# Replacing residues in a minibinder against a Staphylococcus cytosolic protein

The target, a cytosolic protein from Staphylococcus: MFTTYKNINELENAYDEERKQLNDAFNQIDELRHQTRKKCEQMYDHFLYLKHKMNYSEDAMIRMTRIIESFDRETNQRIRHHEMKLEDYKDELRREYLKQSDRIEGDE

The starting 63-residue minibinder: MRKKLIKKALKAIDDGFEEAAKKGDGEDDVEKVLKGTFKAADRAIELFLRELVRRFLRRRRRR

The two are predicted to dock like this:
Amino acid sequence: MFTTYKNINELENAYDEERKQLNDAFNQIDELRHQTRKKCEQMYDHFLYLKHKMNYSEDAMIRMTRIIESFDRETNQRIRHHEMKLEDYKDELRREYLKQSDRIEGDE
Amino acid sequence: MRKKLIKKALKAIDDGFEEAAKKGDGEDDVEKVLKGTFKAADRAIELFLRELVRRFLRRRRRR
Repeated sequence: MFTTYKNINELENAYDEERKQLNDAFNQIDELRHQTRKKCEQMYDHFLYLKHKMNYSEDAMIRMTRIIESFDRETNQRIRHHEMKLEDYKDELRREYLKQSDRIEGDE
Repeated sequence: MRKKLIKKALKAIDDGFEEAAKKGDGEDDVEKVLKGTFKAADRAIELFLRELVRRFLRRRRRR
């Protein structure tokens, strides 16, 4: 997309294509966020089952719960960090599109 | 392939718990397995995310 385009049709086609790919990347991030959240919920349920089966101590309950919560927090932070990079790219892409659109319009 | 890595890592968490339940492992052993599999899953998630965003990063358009 950051190639200089000579006409508006080529610019718009490139912009549309890049936005489609970017939207797909955001959708993959949303799917990952859902999968990791669901996994944490599932692991909590599995842990409760194991607690009853093995008669784990209350201290073990606290520690294992904290481990699951830490994973949830850490993975969400990691996901958000990369999502912000895509958001920055989206802003740059829009600015570049507007810059080239203005240039082409000014030449006509 | 990136999605396969995430699916395998998340499945490894399930398998660790299932194995501990079958063996009757103690609290400390299960805790260690949980920490290890979560750390591996987090690393897999980082690799997936880095690859996903790599093509969009604008840096190094240099010649």

The site is a long, mostly helical surface. Target residues Leu32, Met43, Ile67, Phe71 and Ile79 offer nonpolar patches, while target Lys39, Arg63 and Arg78 pair with acidic binder side chains. The binder lays two helices along this surface, the second making most of the contacts.

All structures and outcomes here are computed predictions, not measurements. Each candidate is built from and compared with the reference, the best design so far. Residues belong to the binder unless marked as the target's.

## Leucine 49 to arginine, phenylalanine 56 to isoleucine

The predicted effect on binding is strongly unfavorable. In the reference, Leu49 rests against target Leu32, Arg78, Ile79 and His82, and Phe56 against a patch including target Leu22 and Tyr89. The candidate cannot be placed reliably, so a penalty for burying charge near target Arg78 is only a guess.

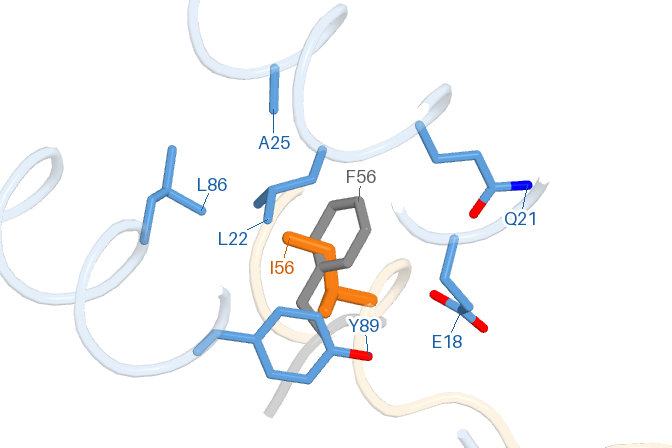
Phenylalanine 56 (gray) to isoleucine (orange), with target Leu22, Leu86 and Tyr89 (blue). The close-ups each come from a single predicted structure, whose polar contacts are dashed; the text goes by what most predictions agree on, which may be fewer bonds.

## Leucine 52 to phenylalanine

This replacement leaves predicted affinity about the same, and the reference stands. Both side chains meet target Ala25, Gln28 and Ile29, so the larger ring finds no new partner.

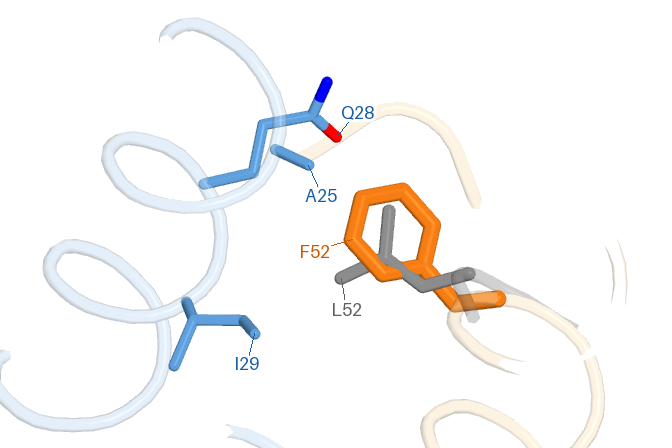
Leucine 52 to phenylalanine, with target Ala25, Gln28 and Ile29.

## Glutamate 18 to proline, glutamate 31 to aspartate, alanine 41 to isoleucine, arginine 61 to tryptophan

With these replacements, modelled binding suffers. Trp61, in the tail, gains broad contact with target residues including Phe2 and Tyr15, but Glu27 loses its salt bridge to target Arg63. Pro18 may also destabilize the first helix, since proline lacks a backbone amide hydrogen.

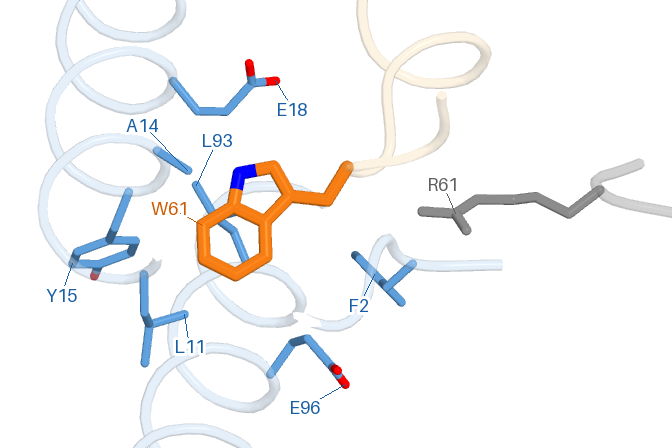
Arginine 61 to tryptophan, the old binder overlaid on the new pose, with target Phe2, Tyr15 and Leu93.

## Isoleucine 6 to threonine, glycine 26 to threonine, phenylalanine 38 to leucine, leucine 52 to tyrosine

The computed effect on binding is unfavorable. Position 6 loses target Leu32, position 38 loses target Ile68, and position 52 loses target Ile29. Thinner hydrophobic packing is a plausible cause, though no single replacement can be blamed.

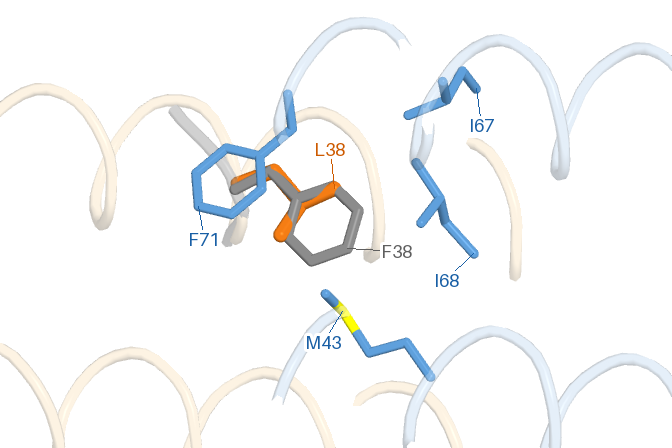
Phenylalanine 38 to leucine, with target Met43, Ile67, Ile68 and Phe71.

## Glutamate 18 to arginine, valine 30 to isoleucine, glutamate 31 to leucine, leucine 49 to valine

Together these keep expected affinity roughly level, and none is retained. Leu31 trades a salt bridge with target Arg63 for packing that reaches target Phe47 and Met64, while the shorter Val49 keeps only target Ile79 and His82. Gains and losses may cancel.

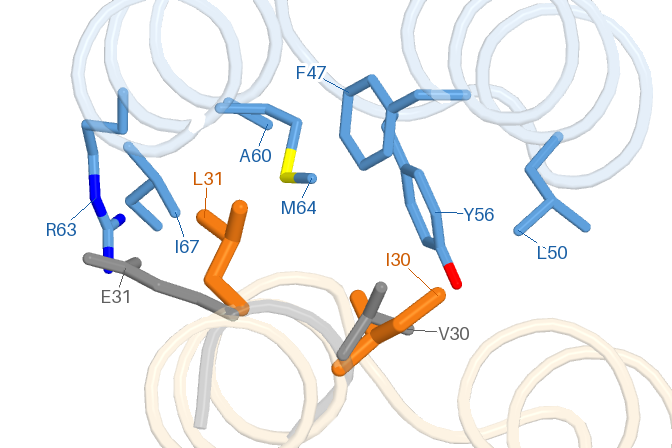
Glutamate 31 to leucine and valine 30 to isoleucine, with target Phe47, Tyr56, Arg63 and Met64.

## Alanine 21 to glycine

Predicted binding is essentially unaffected, and alanine stays. Either residue only grazes target Leu50, so the methyl group appears to add little.

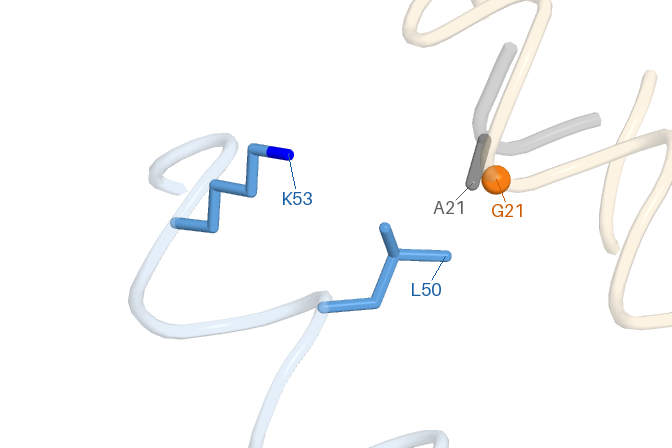
Alanine 21 to glycine, with target Leu50 and Lys53.

## Glutamate 31 to arginine, lysine 35 to arginine, alanine 41 to proline, glutamate 46 to proline

The modelled effect on binding is severely unfavorable, and no dependable arrangement of the complex emerges. The prolines probably disrupt the second helix, and the acids that pair with target Arg63 and Arg78 from positions 31 and 46 are gone.

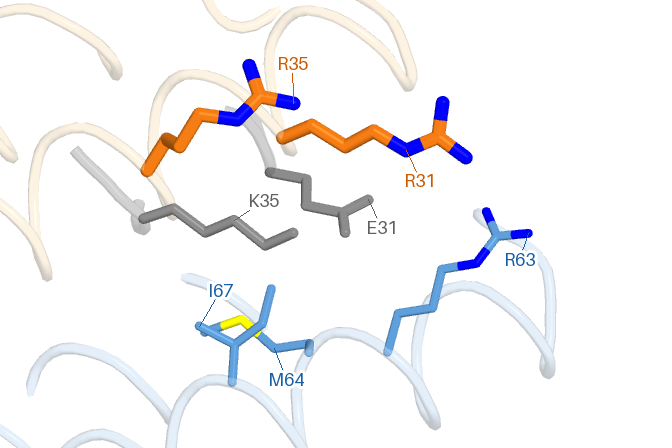
Glutamate 31 and lysine 35 to arginine, with target Arg63, Met64 and Ile67.

## Aspartate 42 to phenylalanine

This replacement raises predicted affinity, and the candidate becomes the reference. Asp42, midway along the second helix, forms a salt bridge with target Arg78 but lies close to the negative target Glu74. Phe42 instead packs against target Glu74, Thr75 and Arg78. Relief of repulsion and added packing apparently outweigh the lost ion pair.

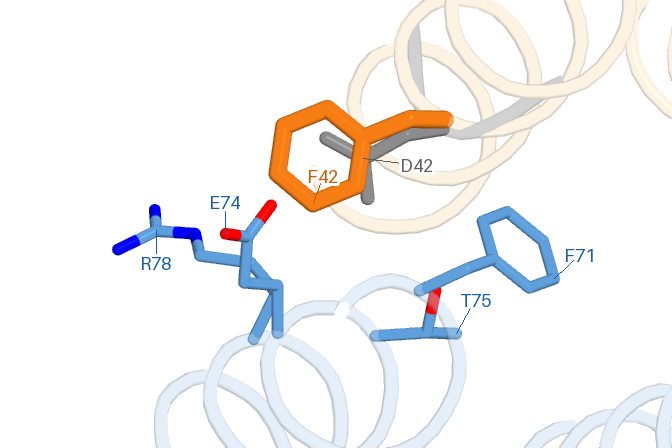
Aspartate 42 to phenylalanine, with target Phe71, Glu74, Thr75 and Arg78.

## Leucine 10 to phenylalanine, aspartate 25 to leucine

With this pair, computed binding improves, and both carry forward. In the first helix, Leu10 touches target Lys39, whereas Phe10 also reaches target Gln35. Leu25, in the loop, preserves the backbone hydrogen bond to target Tyr56. Either the broader ring or the removed charge could be responsible.

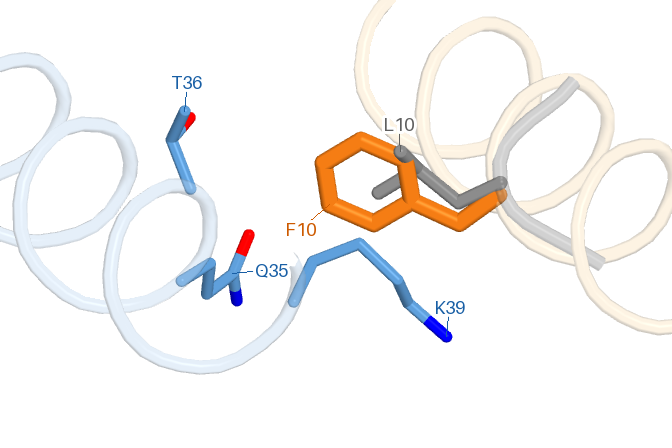
Leucine 10 to phenylalanine, with target Gln35, Thr36 and Lys39.

## Isoleucine 45 to valine

The predicted effect on binding is close to null, so isoleucine remains. Valine still reaches target Leu32 and Thr75, suggesting that the extra carbon is dispensable.

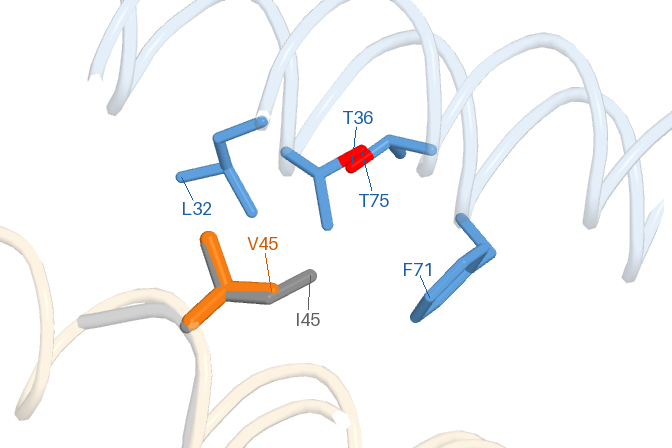
Isoleucine 45 to valine, with target Leu32, Thr36, Phe71 and Thr75.

## Phenylalanine 10 to methionine, alanine 41 to glutamate, leucine 49 to glutamate, leucine 57 to serine

These replacements lower expected affinity sharply. Met10 only brushes target Lys39, Ser57 lets go of target Lys85, and Glu49 retains only target His82. With Glu41 lying against target Phe71, charge on nonpolar surface probably compounds the lost packing.

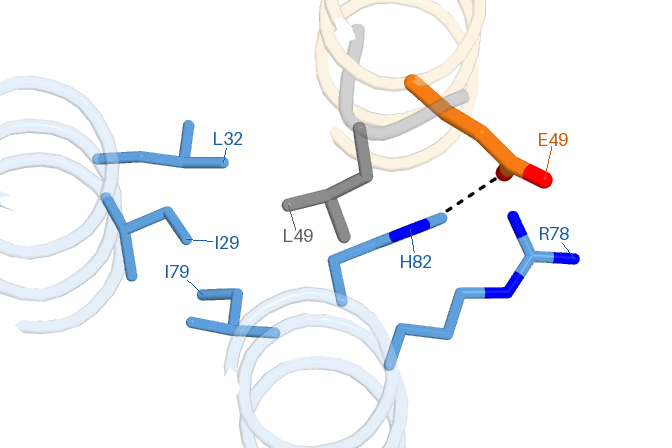
Leucine 49 to glutamate, with target Leu32, Arg78, Ile79 and His82.

## Phenylalanine 17 to serine, leucine 25 to isoleucine, glutamate 27 to methionine, arginine 55 to isoleucine

Here modelled binding suffers greatly. Ser17 gives up the ring's packing against target Met43, His46, Phe47 and Leu50. Polar links also vanish, from position 25 to target Tyr56, from 27 to target Ser57 and Arg63, and from 55 to target Glu18 and Gln21. Their separate costs are unknown.

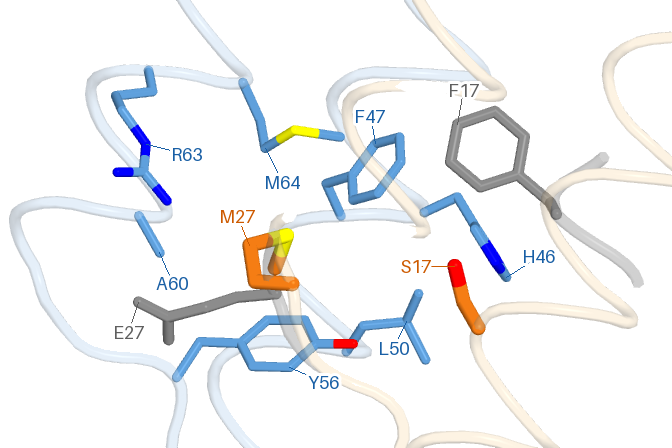
Glutamate 27 to methionine and phenylalanine 17 to serine, with target Phe47, Leu50, Tyr56 and Arg63.

## Lysine 22 to arginine, valine 30 to threonine, leucine 34 to methionine, threonine 37 to alanine

The computed effect on binding is favorable, and all four enter the reference. Thr30, similar in shape to valine, keeps its packing against target Tyr56 and adds a hydrogen bond to it. Position 34 shifts from target Met64 to target Phe47. Positions 22 and 37 make no lasting contact, though they could help indirectly, as alanine suits helices.

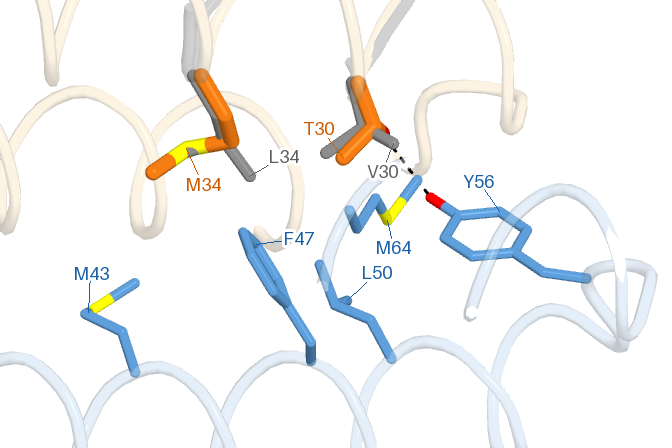
Valine 30 to threonine and leucine 34 to methionine, with target Phe47, Tyr56 and Met64.

## Leucine 25 to phenylalanine, glutamate 31 to lysine, phenylalanine 38 to methionine, leucine 49 to methionine

This set lowers predicted affinity. Phe25 gains packing and Met49 stays well surrounded, but Lys31 forfeits the salt bridge to target Arg63, Met38 misses target Ile68, and Glu27 loses its hydrogen bonds to target Ser57. The losses seem to dominate.

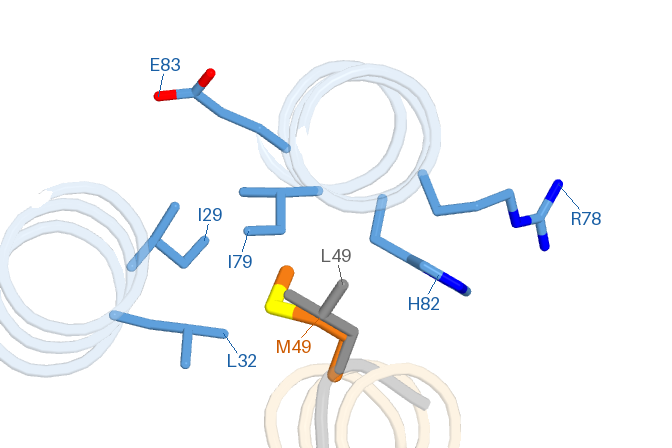
Leucine 49 to methionine, with target Ile29, Leu32, Ile79 and His82.

## Phenylalanine 10 to tyrosine, phenylalanine 38 to glutamine

Binding is expected to suffer. Tyr10 forms a hydrogen bond to target Thr36, but Gln38 loses target Ile68 and sets a polar amide among target Met43, Ile67 and Phe71. That mismatch is the likelier cause, although it is not tested alone.

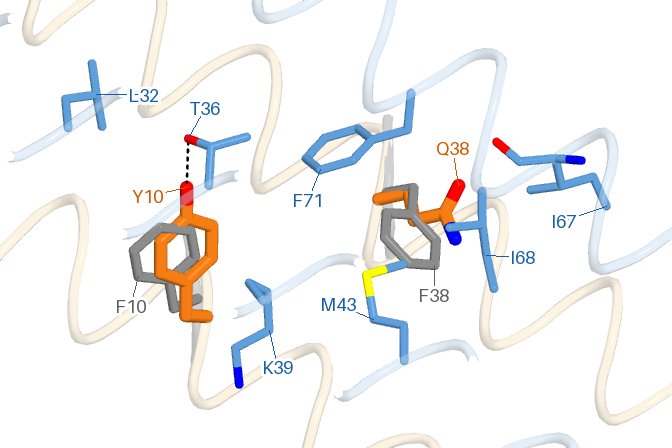
Phenylalanine 38 to glutamine and phenylalanine 10 to tyrosine, with target Thr36, Met43, Ile68 and Phe71.

## Phenylalanine 56 to valine, arginine 58 to glycine

The modelled effect on binding is negligible, and the reference stands. Val56 holds target Leu22, Leu86 and Tyr89 but drops target Gln21 and Ala25, while Gly58 loses a salt bridge to target Glu92. The contacts do not explain why these losses cost so little.

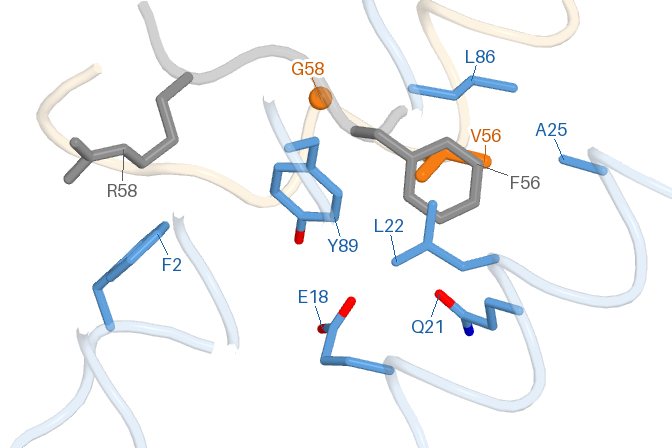
Phenylalanine 56 to valine and arginine 58 to glycine, with target Leu22, Leu86 and Tyr89.

## Glutamate 31 to tyrosine

This replacement keeps computed affinity nearly unchanged and is not adopted. Tyrosine gives up the salt bridge to target Arg63 but lies across target Arg63, Met64 and Ile67, so packing may compensate.

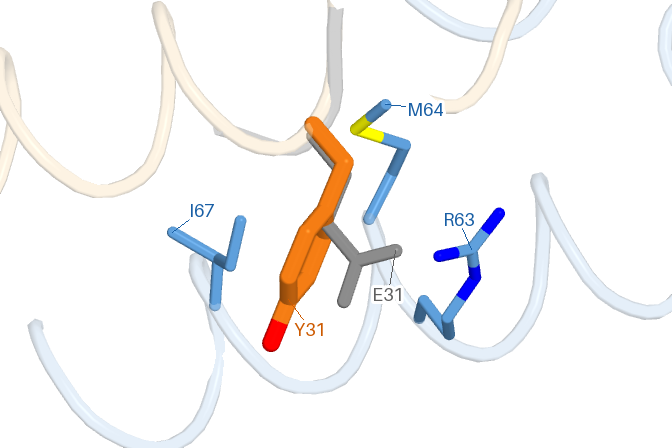
Glutamate 31 to tyrosine, with target Arg63, Met64 and Ile67.

## Phenylalanine 17 to leucine, glutamate 27 to aspartate, glutamate 46 to lysine, leucine 49 to histidine

With these four, predicted binding weakens. Leu17 keeps the ring's partners, but the shorter Asp27 no longer pairs with target Arg63. Lys46 loses the salt bridge to target Arg78 and the hydrogen bond to target His82, and His49 loses target Leu32 and Ile79. Both charge pairing and packing may contribute to the decline.

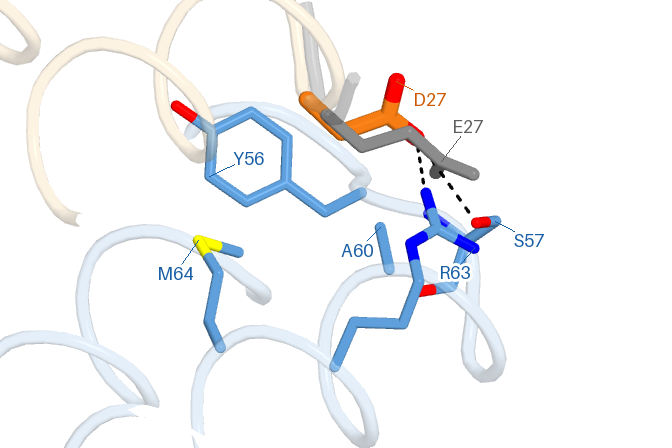
Glutamate 27 to aspartate, with target Tyr56, Ser57 and Arg63.

## The final design and what the target favors

The best design is the reference carrying Phe10, Arg22, Leu25, Thr30, Met34, Ala37 and Phe42. It is predicted to bind far better than the starting design, with a confidently modelled interface.

Its sequence: MRKKLIKKAFKAIDDGFEEAARKGLGEDDTEKVMKGAFKAAFRAIELFLRELVRRFLRRRRRR

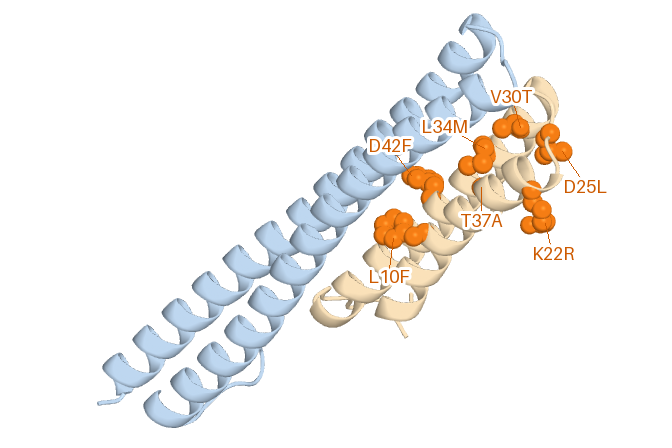
The final complex, with the target pale blue, the binder pale orange and the replaced side chains as orange spheres.

The predictions favor a nonpolar binding face built around Phe38, Phe42 and Leu49, supported by Phe10 and Phe17 on the first helix. Only the gain from Phe42, beside target Glu74, is isolated; the other preferences are inferred from combined replacements. Every substitute for Phe38 loses target Ile68 and appears in a poorer candidate. At position 49, only valine appears in a candidate that matches its reference.

Around this face, the predictions favor matched polar partners: Glu27 for target Ser57 and Arg63, Thr30 for target Tyr56, and Glu46 for target Arg78 and His82. They tolerate tyrosine at 31, valine at 45 or 56, and phenylalanine at 52. They argue against prolines within the helices, charged or polar side chains at 38, 41 and 49, and lysine or arginine in place of the acids that face the target's arginines.